The target is a bacterial YCII-related domain-containing protein. The site is a patch of beta strands with neighbouring helices and loops, and the binder is an antibody Fv.

Target sequence: MMHAITLTYLRSEEEISAHLEAHKQWLMRGIKEGKILFAGPVDNHAGGFILMRGNDKPLIHAFLQEDPFIEHNIAEAVLLSFEPLLCAQGVPVAWADKAKFI

Starting design: VH: QVQLVQSGAEVKKPGASVKVSCKASGYTFTGYLINWVRQAPRQGLEWMGMINPKNGNARYAQKFKDRVTMTRDTSTSTVYMELSSLRSEDTAVYYCARRDHIIDPGSYTEYWGQGTLVTVSS VL: DIVMTQTPLSLSVTPGQPASISCRSSESLLRALGINYLYWYLHKPGQPPQLLIYLASNRQSGVPDRFSGSGSGTDFTLKISRVEAEDVGVYYCMQSLRLPFTFGGGTKVEIK

The predicted pose of the binder on its target:
Amino acid sequence: MMHAITLTYLRSEEEISAHLEAHKQWLMRGIKEGKILFAGPVDNHAGGFILMRGNDKPLIHAFLQEDPFIEHNIAEAVLLSFEPLLCAQGVPVAWADKAKFI
Amino acid sequence: QVQLVQSGAEVKKPGASVKVSCKASGYTFTGYLINWVRQAPRQGLEWMGMINPKNGNARYAQKFKDRVTMTRDTSTSTVYMELSSLRSEDTAVYYCARRDHIIDPGSYTEYWGQGTLVTVSS
Amino acid sequence: DIVMTQTPLSLSVTPGQPASISCRSSESLLRALGINYLYWYLHKPGQPPQLLIYLASNRQSGVPDRFSGSGSGTDFTLKISRVEAEDVGVYYCMQSLRLPFTFGGGTKVEIK
Repeated sequence: MMHAITLTYLRSEEEISAHLEAHKQWLMRGIKEGKILFAGPVDNHAGGFILMRGNDKPLIHAFLQEDPFIEHNIAEAVLLSFEPLLCAQGVPVAWADKAKFI
Repeated sequence: QVQLVQSGAEVKKPGASVKVSCKASGYTFTGYLINWVRQAPRQGLEWMGMINPKNGNARYAQKFKDRVTMTRDTSTSTVYMELSSLRSEDTAVYYCARRDHIIDPGSYTEYWGQGTLVTVSS
Repeated sequence: DIVMTQTPLSLSVTPGQPASISCRSSESLLRALGINYLYWYLHKPGQPPQLLIYLASNRQSGVPDRFSGSGSGTDFTLKISRVEAEDVGVYYCMQSLRLPFTFGGGTKVEIK
């Protein structure tokens, strides 16, 4: 199961910048643990996008609550979950274990 | 069963302070935010601020920032809103409400306390 | 601060008839992935506010399907397809895009 997460920033750019390094460390930990697949800003830097994998939504929720942006009321997240059914060649099988590779 | 139970009604004089409590039960207290919203008589809803009970971080509406303090006690699963230098226009019903910073469409739910009437009279 | 303007200020509706409430924001509430940070609440006398609609169009669990939210950007609408006696109260929109969160002025719905 995949989770598309959009972050909207509730606070000023100064406050975002003040917590950005801690947020990046949280992102890197999620990547090293295999929970986060991609992360990046939206075009205007008004928000962020995170693609995660995992089959246990409570665990996904708990991990997101550890994001410094969430902890310090810098951002709010919207979580959109889906099961990959179709997948391009070259994607690791572990990311799309129920998908048809085309 | 998620529940927020607020302290009882209070009558105060101008210049005093009031501290309203909001006791949470039925969920992991540190996993969700608490908002404070008030309604004065014949007025609309007004957001006052929020607190993250995990770390105690609070954010206040500018209108209240010099007079409001939000705190929590994790050992009793209780948040507090203290409003100082009370004026007659602070007469209102004060609500606490649980908010999740992480919204999962299809399962998002808000829970509200019953409200606390604070009357400020000279 | 983002200003939220509701119209009308009040509605008097025959039971079983539809009702429509408009909310306009001073800035666009539309962000990435097509998400609008707009909420609708019902405040009945003697009760706390009740969330009806979150993120412009999603009903909270337990809210009857006669309530629907629509709109995007700066213009939003709450519709009640068949007003019932229990729907009486004051309806508020709220934005959650930025702090401070701000409410509209409210729309009172009554049965005539």

The structures are computed, and every effect described comes from a model's assessment of the interface, not from measurement. HC and LC mark the antibody's heavy and light chains, and residues without a prefix belong to the target. Numbering is sequential along each chain.

At the start, HC CDR-H3 pairs its backbone with Ala77 and Leu79, while CDR-H2 sits by Glu71 to Asn73. LC CDR-L1 lies across the strands. Each candidate is made from and compared with the current lead, initially the starting design.

## Candidate 1: HC K54S + LC R98P

Together, HC K54S + LC R98P are predicted to diminish binding sharply. HC Lys54 in CDR-H2 forms a salt bridge with Glu71, while LC Arg98 in CDR-L3 only grazes Tyr9 and Leu10. The variant cannot be placed reliably on the target. Serine lacks the charge and proline may distort its loop, but their effects cannot be separated.

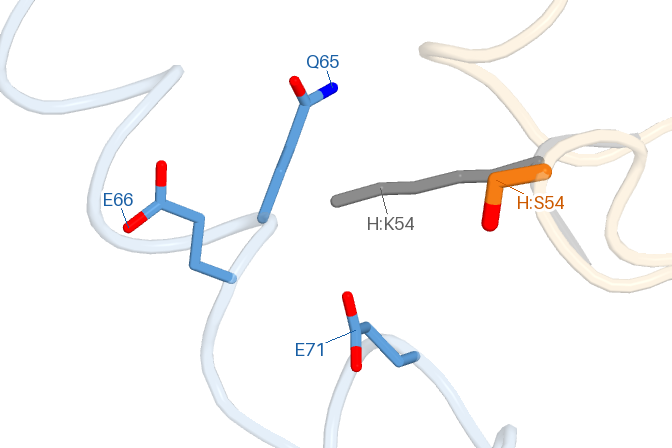
HC K54S overlaid on the earlier pose, with the old side chain gray, the new one orange, and target Gln65, Glu66 and Glu71 blue. These views use one predicted model apiece and draw its polar contacts as dashes; the text follows the consensus of the predictions, so the two can differ.

## Candidate 2: LC S96T + L97Y

Predicted binding diminishes with LC S96T + L97Y. Both CDR-L3 positions stay at the fringe, the first near Leu10 and Glu76, the second near Tyr9 and Leu10. The side chains grow without gaining a firm contact, although LC Arg31 now rests on Thr8. The contacts do not explain the decline.

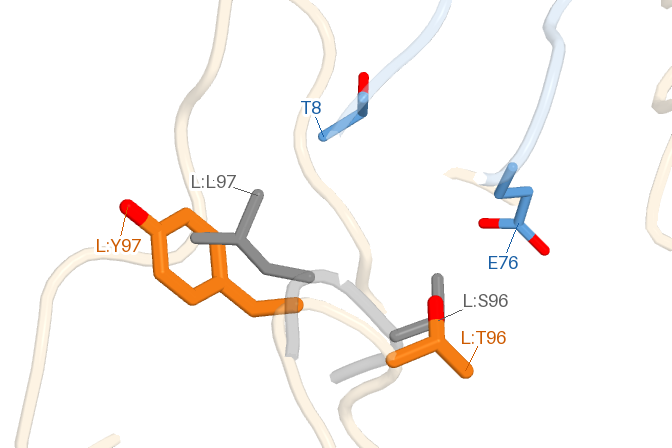
LC S96T + L97Y with target Thr8 and Glu76.

## Candidate 3: HC I102E

HC I102E is predicted to diminish binding greatly. This CDR-H3 isoleucine lies against His61, Leu64 and Gln65 on a target helix, and the glutamate variant yields no dependable complex. A likely reason is the cost of stripping water from a carboxylate where a hydrophobic side chain fits.

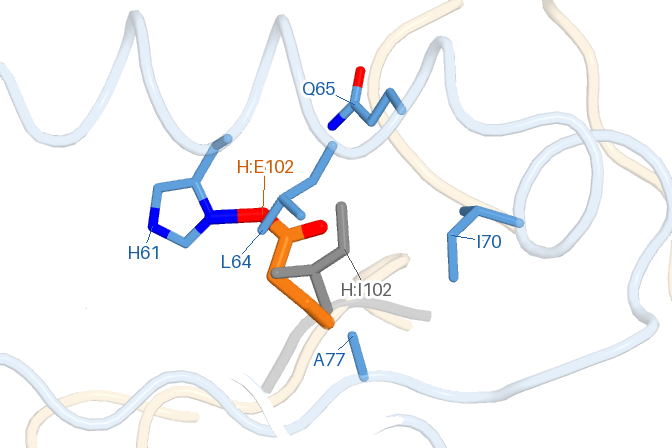
HC I102E beside target His61, Leu64 and Gln65.

## Candidate 4: HC D104N

The substitution HC D104N is predicted to diminish binding. HC Asp104 in CDR-H3 touches Leu79 and forms a salt bridge with Lys57. Asparagine, similar in shape but neutral, keeps only the Leu79 contact. The lost charge pair plausibly costs something in this background, despite a new contact between LC Leu33 and Leu80.

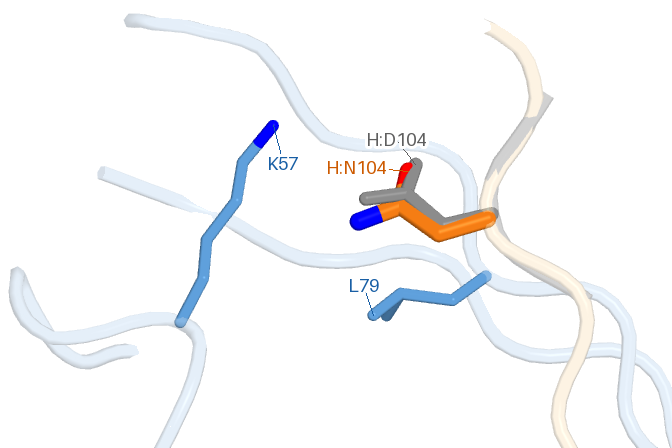
HC D104N with target Lys57 and Leu79.

## Candidate 5: HC I103L

With HC I103L, predicted binding diminishes steeply. HC Ile103 in CDR-H3 leans on Glu76 and Val78 while its backbone hydrogen-bonds to Ala77 and Leu79. The variant's placement is uncertain. Isoleucine branches at the beta carbon, which favors an extended backbone, so leucine may support this strand-like pairing less well.

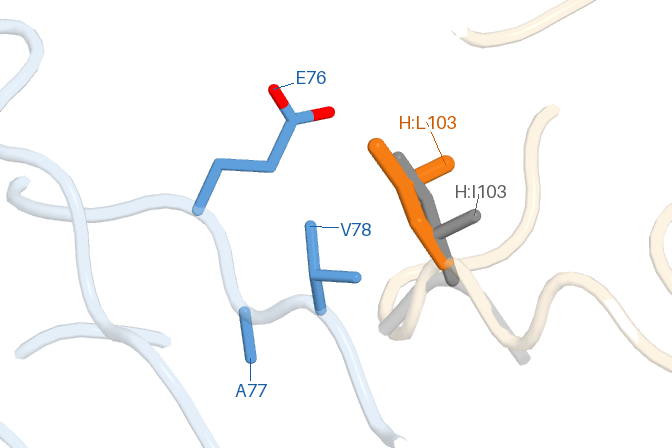
HC I103L alongside target Glu76, Ala77 and Val78.

## Candidate 6: HC H101W

HC H101W is predicted to leave binding essentially unchanged, and it is not kept. Tryptophan retains this CDR-H3 position's Ile70 contact and backbone bond to Ala77, and also reaches Gln65. The hydrogen bond to His61 passes from HC Asp100 to HC Asp104. However, HC Met50 leaves Asn73 and HC Lys54 loses its bridge to Glu71, so gains and losses seem to cancel.

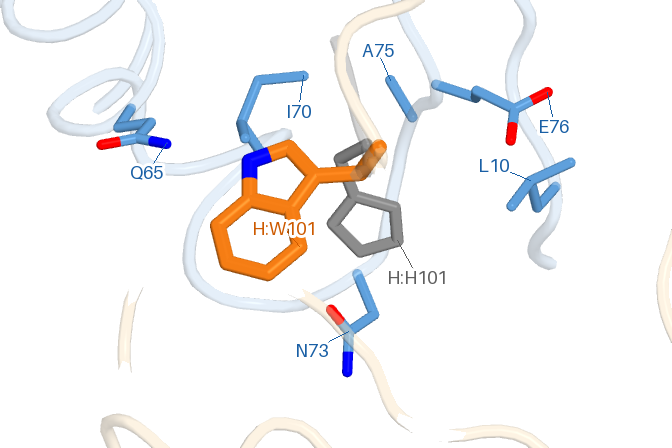
HC H101W among target Gln65, Ile70, Asn73 and Glu76.

## Candidate 7: HC I103L + LC R31Q

The pair HC I103L + LC R31Q is predicted to diminish binding. Here HC Leu103 keeps the isoleucine's packing partners and backbone bonds. In CDR-L1, LC Gln31 settles onto Thr8, which arginine only brushes, while LC Leu33 loses Thr6. The decline is milder than with HC I103L alone, suggesting that the glutamine partly compensates.

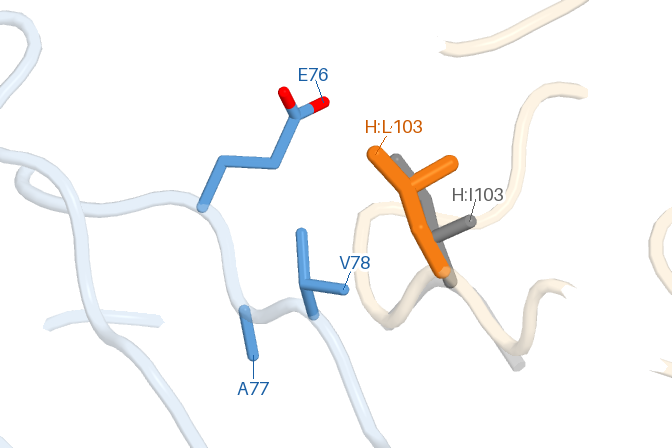
The HC I103L substitution with target Glu76, Ala77 and Val78.

## Candidate 8: HC K54N + I102Q

Binding is predicted to diminish severely with HC K54N + I102Q. The substitutions remove the charge facing Glu71 and put a polar amide where isoleucine meets His61, Leu64 and Gln65. No trustworthy pose emerges. Either could be responsible, though the result fits candidate 3 in suggesting a nonpolar preference at HC position 102.

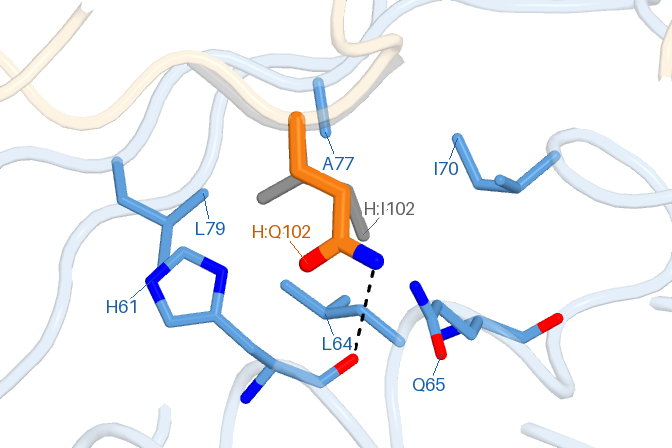
The HC I102Q substitution near target His61, Leu64, Gln65 and Leu79.

## Candidate 9: HC P105I

HC P105I is predicted to diminish binding by a wide margin. HC Pro105 in CDR-H3 nestles against Val78 and Leu80, whereas the variant has no well-defined binding mode. Isoleucine is also hydrophobic, so the proline's compact ring or its restraint on the backbone is probably what matters.

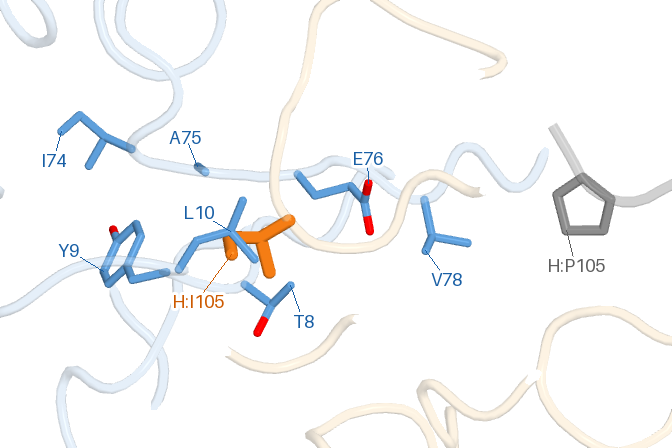
HC P105I overlaid on the earlier pose, with target Thr8, Leu10, Glu76 and Val78.

## Candidate 10: LC L99V

Making LC L99V diminishes predicted binding. The CDR-L3 leucine makes glancing contact with Leu10 and Arg11, and the shorter valine actually sits more firmly against Arg11. These contacts offer no clear reason for the loss.

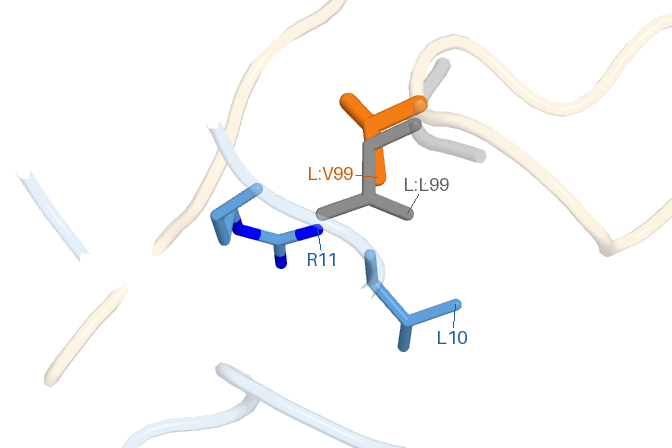
LC L99V next to target Leu10 and Arg11.

## Candidate 11: LC R98F

LC R98F is predicted to diminish binding. Arginine skims Tyr9 and Leu10 at the rim of the site, while phenylalanine finds no consistent target partner. Such a peripheral position may suit a charged, well-hydrated side chain better than an aromatic ring with little to cover.

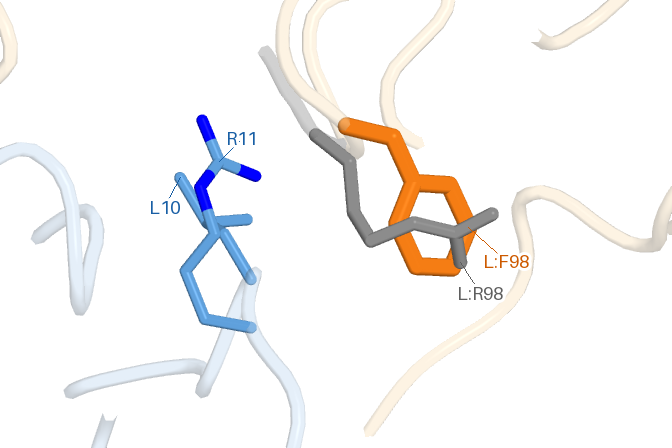
LC R98F with target Leu10 and Arg11, the old binder overlaid on the new pose.

## Candidate 12: LC Y37L

LC Y37L is predicted to boost binding greatly, and this candidate becomes the current lead. LC Tyr37 in CDR-L1 contacts Thr8 and Val78 on the strands. Leucine keeps only Thr8, but LC Phe101 in CDR-L3 now meets Leu10. The smaller aliphatic side chain may let the light chain seat more comfortably, so that giving up one contact allows another.

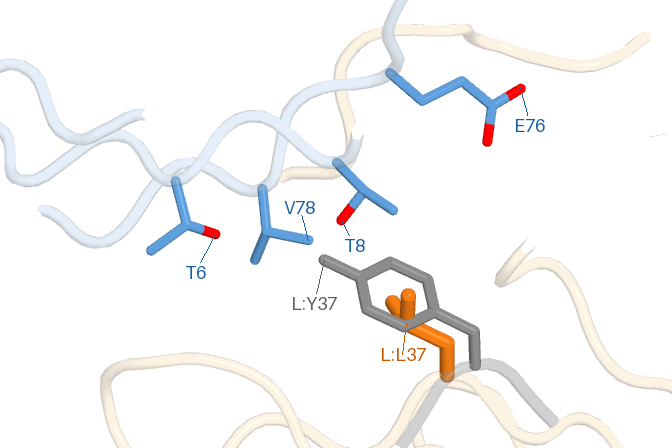
LC Y37L with target Thr6, Thr8, Glu76 and Val78.

## Candidate 13: HC N57V + D104T

Adding HC N57V + D104T is predicted to boost binding, so both join LC Y37L in the current lead. In CDR-H2, HC Val57 packs against His72 in place of the asparagine's hydrogen bond. HC Thr104 gives up the salt bridge and only just reaches Lys57 and Leu79. Nearby, HC Ile102 gains Leu79 and HC Ile103 loses Val78.

Neither substitution can be credited alone. The Lys57 bridge is evidently dispensable here, perhaps because valine outweighs its loss, or because beta-branched threonine suits the loop better than the asparagine of candidate 4.

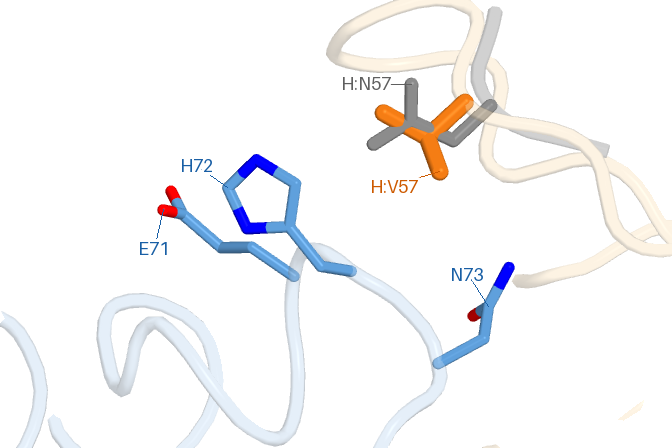
The HC N57V substitution beside target Glu71, His72 and Asn73.

## Candidate 14: HC P105A

Predicted binding diminishes sharply with HC P105A. Alanine keeps the Leu80 contact but loses Val78. It adds a backbone hydrogen bond to Leu79, and HC Ile103 picks up Glu76, yet these gains do not compensate. With both larger and smaller replacements faring poorly, the proline ring itself appears important.

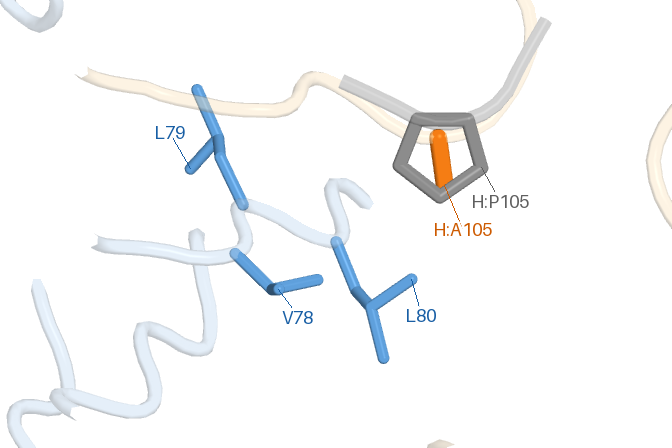
HC P105A with target Val78, Leu79 and Leu80.

## Candidate 15: HC R99H

HC R99H is predicted to diminish binding drastically. HC Arg99, at the start of CDR-H3, forms a salt bridge with Glu76, and the variant cannot be positioned with confidence. Histidine is shorter and mostly uncharged at neutral pH, so it probably cannot sustain that pairing.

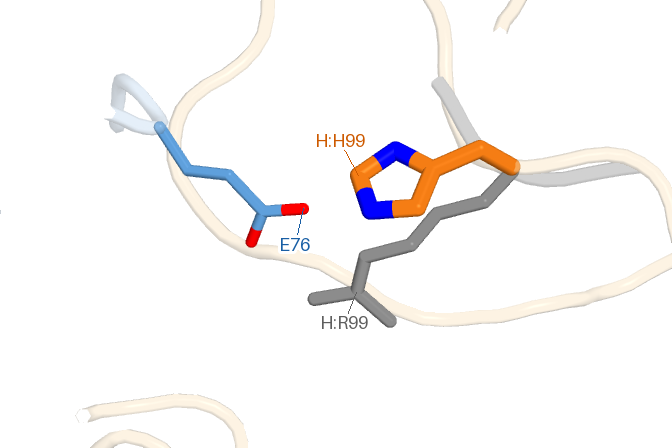
HC R99H overlaid on the earlier pose, with target Glu76.

## Candidate 16: HC H101P

A boost in binding is predicted for HC H101P, which is carried forward. Proline preserves the Ile70 contact and the backbone bond with Ala77, and adds packing against Glu76. Although it has no backbone NH, its carbonyl can still accept a hydrogen bond. The ring may also help hold CDR-H3 in its bound shape.

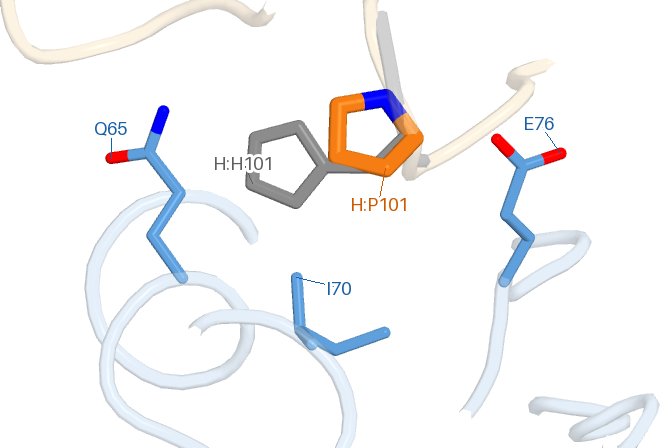
HC H101P near target Gln65, Ile70 and Glu76.

## The final design and what the predictions favor

The best design is candidate 16, carrying HC N57V + H101P + D104T and LC Y37L. It is predicted to bind far better than the start, with a confidently modelled interface.

Final design: VH: QVQLVQSGAEVKKPGASVKVSCKASGYTFTGYLINWVRQAPRQGLEWMGMINPKNGVARYAQKFKDRVTMTRDTSTSTVYMELSSLRSEDTAVYYCARRDPIITPGSYTEYWGQGTLVTVSS VL: DIVMTQTPLSLSVTPGQPASISCRSSESLLRALGINLLYWYLHKPGQPPQLLIYLASNRQSGVPDRFSGSGSGTDFTLKISRVEAEDVGVYYCMQSLRLPFTFGGGTKVEIK

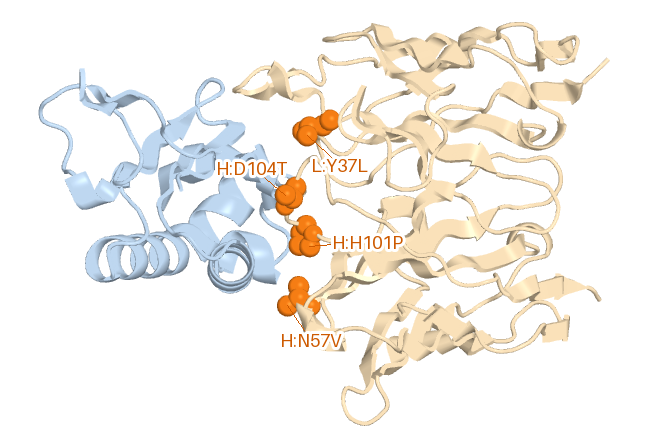
The final complex, with the target pale blue, the binder pale orange, and side chains that differ from the start as orange spheres.

The predictions favor a CDR-H3 that pairs its backbone with Ala77 and Leu79. That means a long positive side chain at HC 99 for Glu76, hydrophobic isoleucine at HC 102 against the helix, and beta-branched isoleucine at HC 103. Proline is preferred at HC 101 and strongly so at HC 105. In CDR-H2, HC Val57 against His72 is favored together with HC Thr104 in CDR-H3. HC Lys54 and HC Arg59 keep their bridges to Glu71 and Glu15, though neither is tested alone.

On the light chain, the favored surface is largely nonpolar. Leucine is preferred to tyrosine at LC 37 over Thr8. LC Leu33, LC Ile35 and LC Leu55 cover the strands, and LC Leu99 and LC Phe101 meet Leu10.

The predictions argue against a charged or probably any polar residue at HC 102, and against seemingly mild swaps such as HC I103L, HC R99H and LC L99V. They also disfavor the aromatic-bearing variants tried at the CDR-L3 rim. Side-chain shape and loop geometry appear to count for more on this target than simply adding contacts.